The target was the antibiotic biosynthesis monooxygenase from Mucilaginibacter.

Target sequence: MSISVVASLECRRDAGNVLSAELRKLVIASQKEDGCINCQVYQSQDQPSHFFIEEEWADDAMLKKHRQTRHYKYFTHILPALLNHPADVKVHKRLN

Starting minibinder sequence: DEDIEEDIEELEDLIDKLVYYLELARKGKLSEKEFKEAQKIIKEIKKIAKEASESGKGESVEQPLELGKIIFEKIKKNFEKREEKEDE

All complexes described here were computed models, and the binding outcomes drawn from them were predictions rather than measurements.

## Design 1: E12K+D13R

On a first pass, E12K+D13R seemed to hurt predicted binding severely. In the binder's first helix, E12 had formed salt bridges with target K25 and R70 and rested against target Y74, while D13 had also paired with R70. The variant could not be placed reliably on the target, probably because positive side chains now faced a positive patch. The starting design remained the parent sequence, the one on which further edits were made.

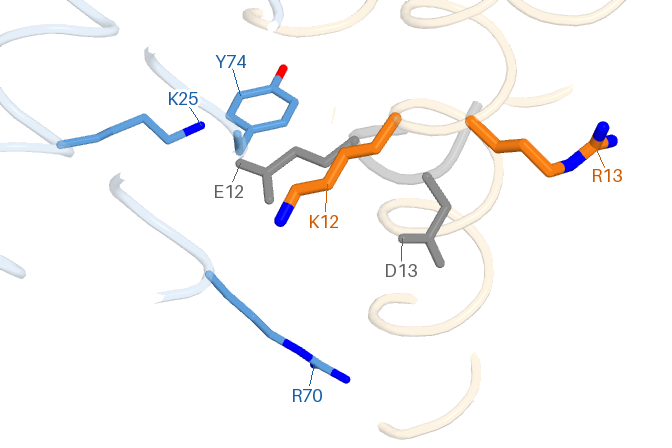
E12K+D13R beside target K25, R70 and Y74, with old side chains in gray, new ones in orange and target residues in blue. In every panel, a dashed line is a polar contact in that particular model; a bond that most other predictions lack is treated as absent in the text.

## Design 2: S60D

Incorporating S60D left predicted affinity about the same. Neither serine nor aspartate at this position in the binder's third helix kept in contact with the target. Elsewhere, a hydrogen bond between binder E23 and target H77 disappeared at no evident cost. The edit was not kept.

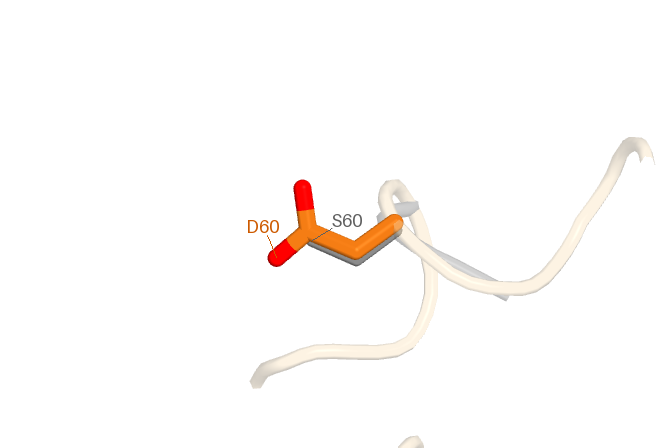
S60D, with no target residue near enough to be drawn.

## Design 3: E73D

As a result of E73D, modelled affinity was neither appreciably gained nor lost. Binder E73, in the third helix, had only grazed target R12, and the shorter aspartate made no lasting contact. Binder K74 gained a hydrogen bond to the backbone of target A81, while binder E23 lost its bond to target H77. The parent sequence stayed unchanged.

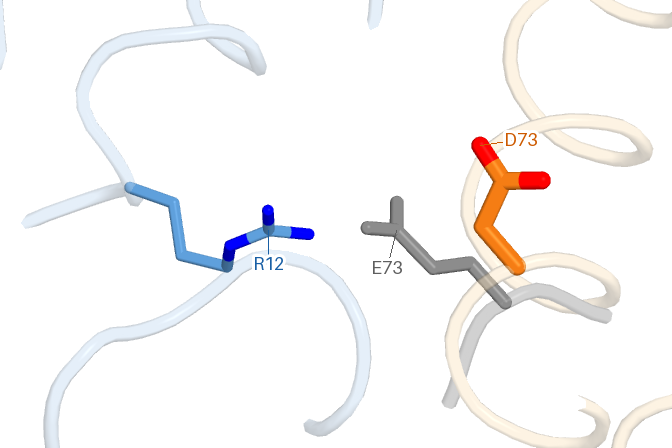
E73D beside target R12.

## Design 4: E73Y

The E73Y variant's predicted affinity seemed much the same as that of the parent sequence. The tyrosine found no stable partner, and the bond from binder E23 to target H77 was again absent. Since a short acid and a large ring served equally well, position 73 appeared to contribute little. The edit was set aside.

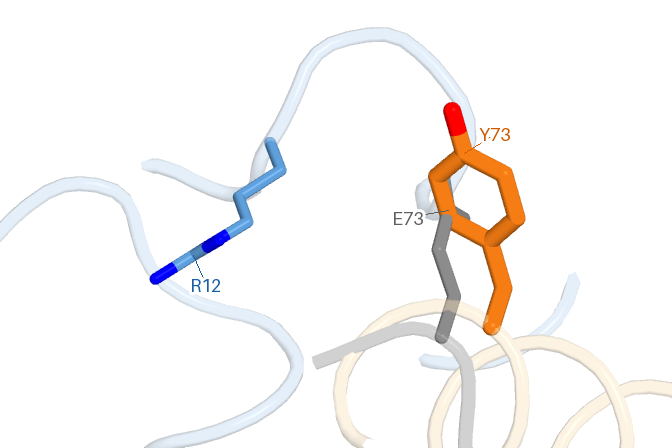
E73Y beside target R12.

## Design 5: E23K+E66I

With E23K+E66I engineered in, the binder was predicted to be a looser partner. In the first helix, K23 only brushed target H77, to which the glutamate had been hydrogen-bonded. In the third, I66 lay against target V18 as E66 had. Binder D16 also lost its packing against target Y74. Neither edit was tested alone, so the loss could not be assigned, and both were dropped.

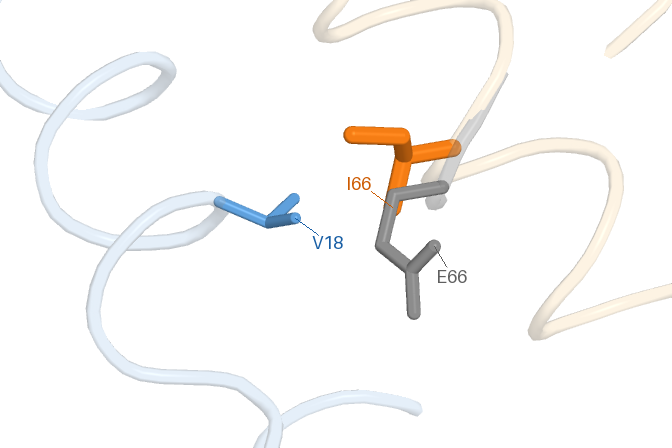
E66I beside target V18.

## Design 6: V19Q

At first look, V19Q seemed to help predicted binding. Binder V19, in the first helix, had rested against target H77 and I78. Glutamine preserved those contacts and added a hydrogen bond to the backbone of H77. The gain plausibly came from a side chain whose methylene groups could pack while its neutral amide reached the main chain. V19Q entered the parent sequence.

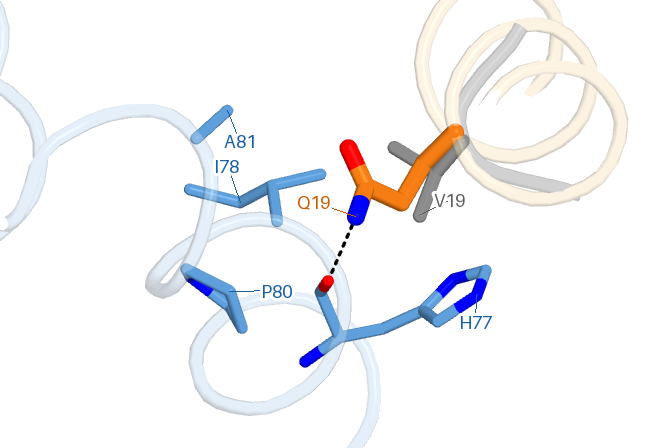
V19Q among target H77, I78, P80 and A81.

## Design 7: D13A

Incorporating D13A reduced computed affinity. Alanine gave up the salt bridge to target R70 and made no lasting contact in its place, and binder E12 lost its own bridge to R70 as well. The neighboring acids may therefore have cooperated in holding the arginine. D13 was retained.

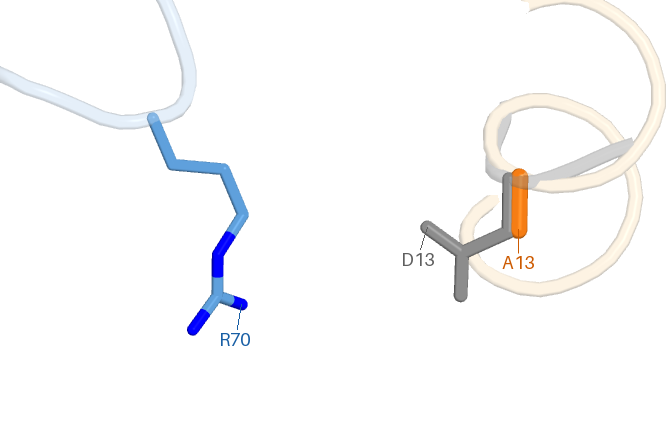
D13A beside target R70.

## Design 8: E12K

As a result of E12K alone, a great deal of predicted affinity was lost. Binder E12 had bridged target K25 and R70 and leaned on Y74, although it also lay near the like charge of target E22. With lysine, no dependable binding arrangement emerged. Any relief of repulsion from E22 was apparently far outweighed by the loss of attraction to the basic residues. The edit was discarded.

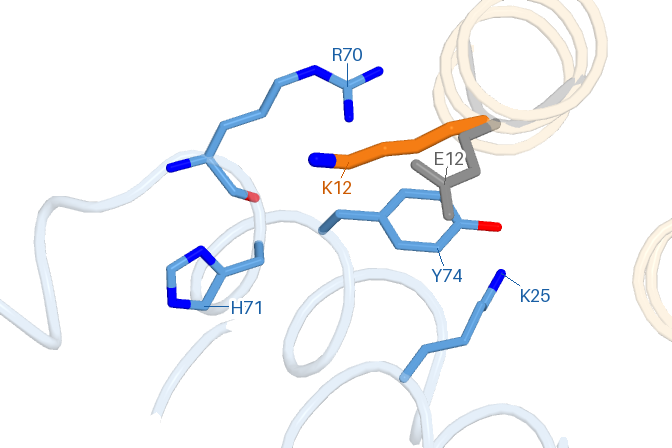
E12K, laid onto the earlier design's pose, with target K25, R70, H71 and Y74.

## Design 9: Y20F+L67F

The Y20F+L67F variant's modelled affinity was far lower than that of the parent sequence. Binder Y20, in the first helix, had merely skimmed target H77, whereas L67, in the third, had nestled among target V18, E22, I78 and L82. The variant's position on the target was uncertain. Crowding by the larger ring at position 67 was a reasonable suspicion, but the paired edits could not establish it. Neither was kept.

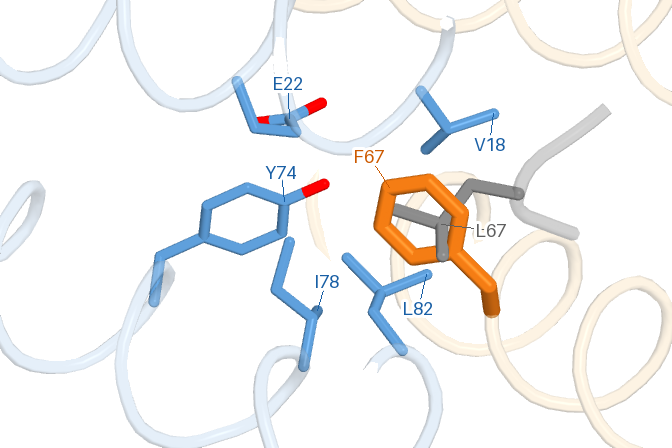
L67F among target V18, E22, Y74, I78 and L82.

## Design 10: Q19K

Once Q19K was built in, the target was expected to find the binder a far looser partner. Glutamine had packed against target H77 and I78 and bonded to the H77 backbone, but the lysine variant settled into no convincing complex. A site that accepted valine and favored glutamine may have been unable to compensate for partly burying a charge. Q19 stayed.

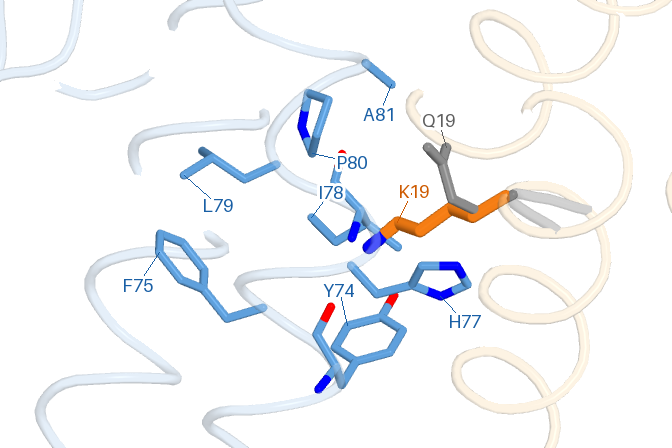
Q19K, laid onto the earlier design's pose, with target residues including Y74, H77, I78 and A81.

## Design 11: E23D

In the models, E23D seemed roughly neutral for binding. The shorter acid still formed a hydrogen bond with target H77. Binder Q19 lost its bond to the backbone of that histidine without a clear penalty, which cautioned against crediting that bond alone for glutamine's advantage. The edit was not carried forward.

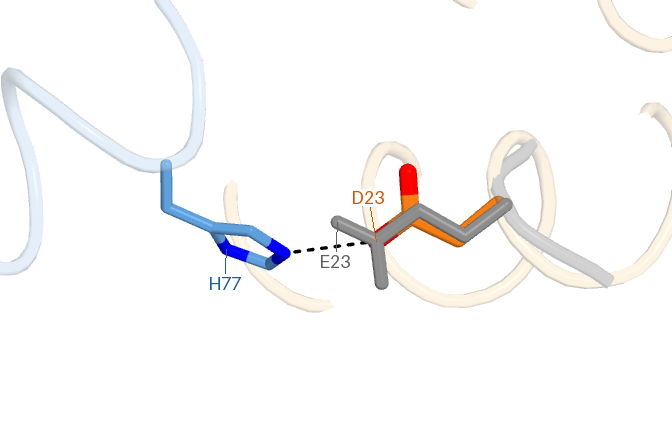
E23D beside target H77.

## Design 12: E12N

Incorporating E12N sharply reduced predicted affinity. Asparagine, shorter and uncharged, could not reproduce the salt bridges to target K25 and R70, and the binder had no well-defined placement. Even without a charge reversal the loss was severe, suggesting that the glutamate itself anchored the complex. E12 was retained.

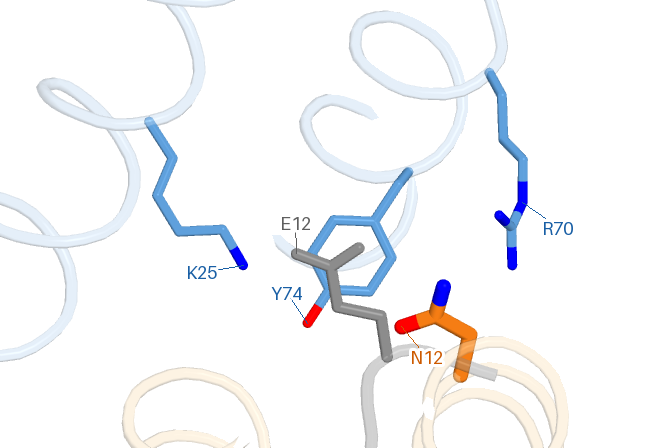
E12N beside target K25, R70 and Y74.

## Design 13: Y20H

With Y20H, little computed affinity was either gained or lost. Histidine, like tyrosine, made only glancing contact with target H77. This tolerance strengthened the suspicion that L67F had caused the loss in design 9, although Y20F was never tested alone. The parent sequence kept Y20.

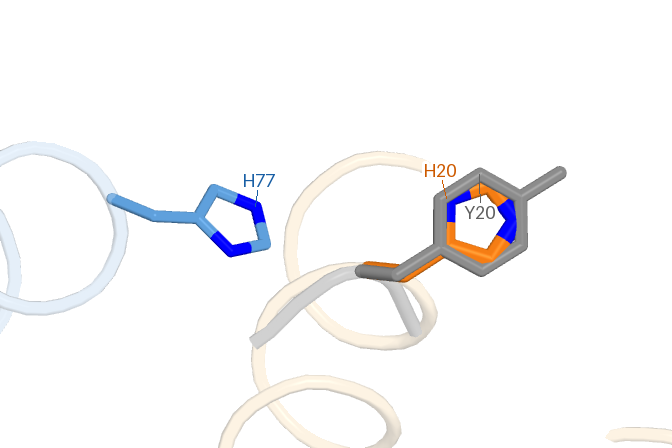
Y20H beside target H77.

## Design 14: E12Y

The E12Y variant's predicted affinity fell far below that of the parent sequence. The binder adopted a different pose, in which Y12 lay against target V18, I78, A81 and L82 instead of K25, R70 and Y74. The ring had found a hydrophobic patch, much of it previously covered by binder L67, but this apparently did not repay the loss of the salt bridges and the original fit. The edit was dropped.

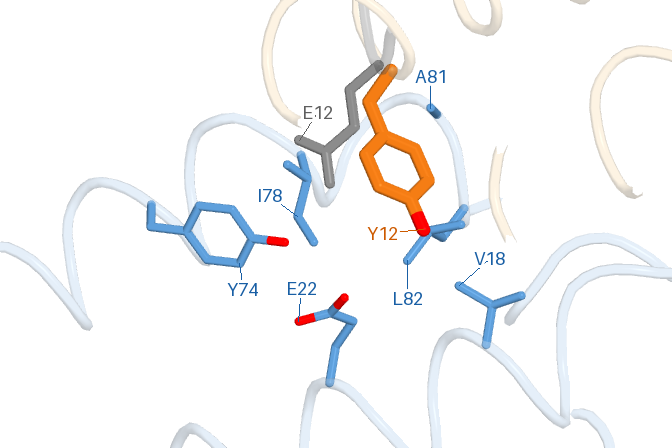
E12Y, with the old binder laid onto the new pose, among target V18, E22, Y74, I78, A81 and L82.

## Design 15: D13N+L67I

Engineering in D13N+L67I made the binder a much looser partner in the predictions. N13 kept only a faint contact with target R70 in place of the salt bridge. I67 still met target V18, E22 and I78 but no longer reached L82. An ionic contact and a hydrophobic one had been lost together, so this design alone could not apportion the damage. Both edits were rejected.

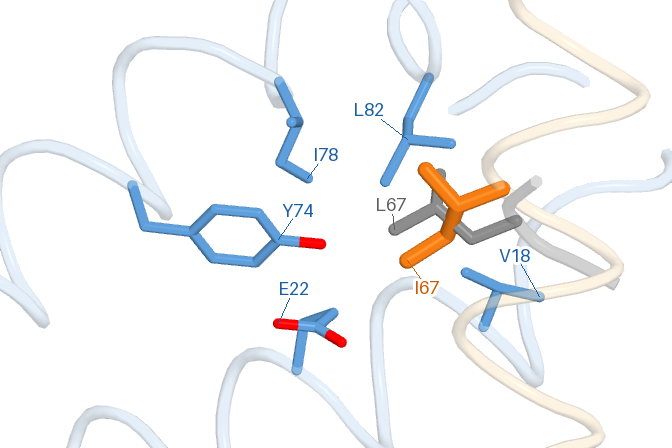
L67I among target V18, E22, Y74, I78 and L82.

## Design 16: L67I

Taken by itself, L67I seemed to hurt predicted binding. Contact with target L82 was again lost, as was the bond from binder Q19 to the backbone of target H77. Isoleucine matches leucine in size but branches nearer the backbone, so shape probably mattered here. The penalty was smaller than in design 15, implying that D13N had added to that loss. L67 stayed.

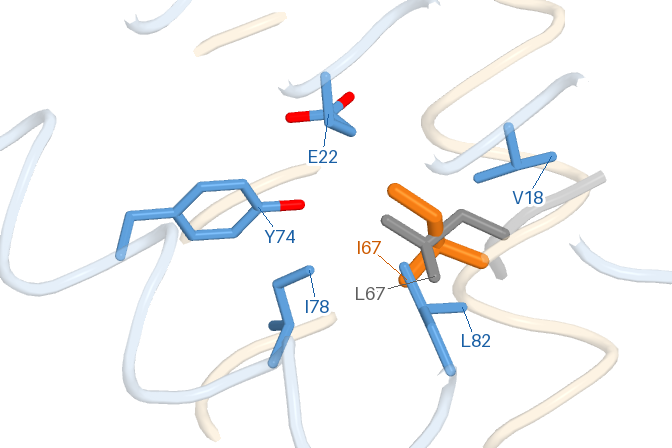
The single edit L67I with target V18, E22, Y74, I78 and L82.

## Design 17: D13Y

Incorporating D13Y lowered modelled affinity. The salt bridge to target R70 vanished, and although tyrosine can stack against arginine, this one formed no persistent contact. Together with the alanine and asparagine variants, the result pointed to a preference for negative charge at position 13. The edit was not kept.

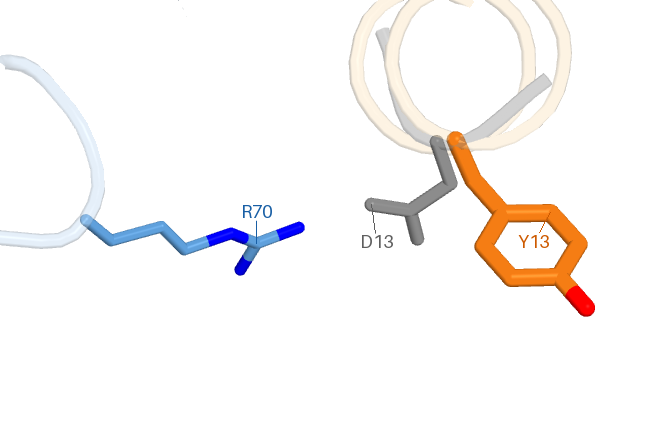
D13Y beside target R70.

## Design 18: K74Q

As a result of K74Q, predicted affinity was gained. Binder K74, in the third helix, had touched target R12 and A81, bringing its positive charge close to the arginine's. Glutamine stayed against A81 and formed a hydrogen bond to its backbone, while binder I70 gained packing against target A15, V18 and L82 relative to the parent sequence. Removing the repulsion may have let the helix seat more closely. K74Q joined V19Q in the parent sequence.

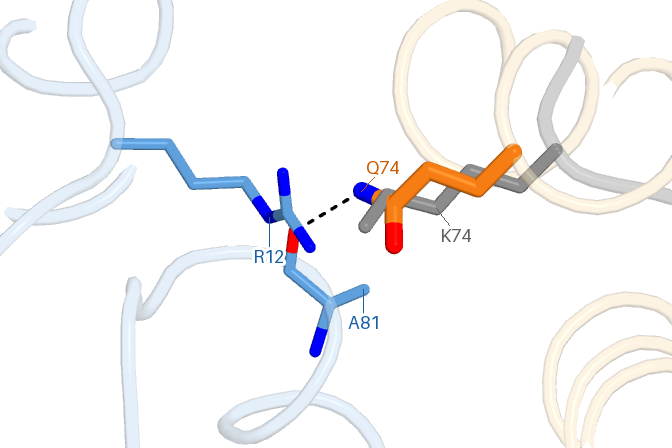
K74Q beside target R12 and A81.

## Design 19: D16L+Q63T

With D16L+Q63T engineered in, the binder was predicted to be a tighter partner. In the first helix, D16 had rested on target Y74 and hydrogen-bonded to H77, whereas leucine packed against both rings. In the third, T63 kept the contact that Q63 had made with target A21 and added one with E22. Binder Q19 and E23 lost their hydrogen bonds to target H77, so improved packing may have outweighed the polar contacts given up. Neither edit could be credited separately, and both were kept.

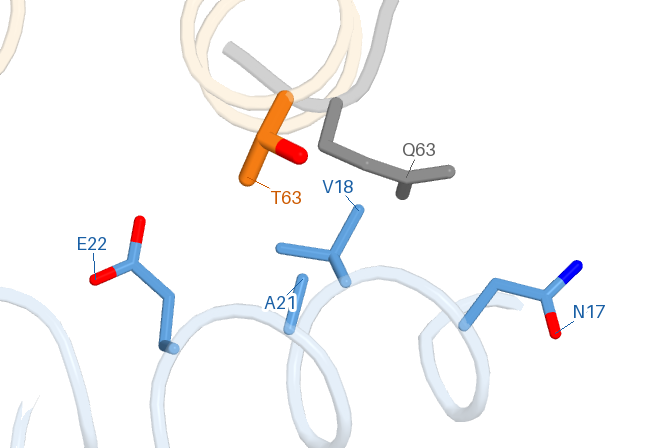
Q63T among target N17, V18, A21 and E22.

## The resulting binder

The best design overall carried D16L+V19Q+Q63T+K74Q. It was predicted to bind far better than the starting design, and its interface was modelled with confidence.

Final sequence: DEDIEEDIEELEDLILKLQYYLELARKGKLSEKEFKEAQKIIKEIKKIAKEASESGKGESVETPLELGKIIFEQIKKNFEKREEKEDE

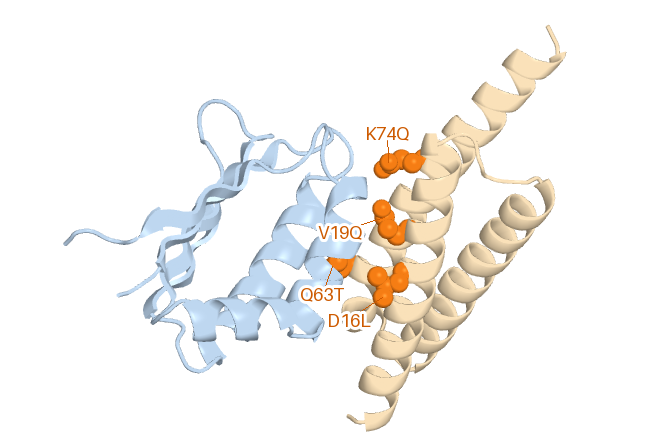
The whole final complex, with the target in pale blue, the binder in pale orange and the side chains that differ from the start as orange spheres.

The predictions favored a binder whose first helix presented acids to target K25 and R70. Glutamate at position 12 mattered most, since every replacement tried was heavily penalized, and aspartate at 13 was preferred even though its salt bridge was not among the final contacts. Further along, binder I15 and L16 covered target Y74, while L16 and Q19 met target H77. At position 19, neutral glutamine was favored over valine and strongly over lysine.

On the third helix, the predictions favored leucine at 67 against the hydrophobic patch of target V18, I78 and L82, with binder T63, E66, I70 and I71 packing nearby. T63 and L16 were supported only as a pair. At position 74 they preferred a neutral amide that could lie beside target R12 and bond to the backbone of A81. Binder positions 20, 60 and 73 were indifferent to the single edits tried, and position 23 tolerated a shorter acid. The changes to avoid in the binder were removing the acids at 12 and 13, placing a positive charge at 12, 19 or 74, and replacing the leucine at 67 with isoleucine or, probably, an aromatic ring.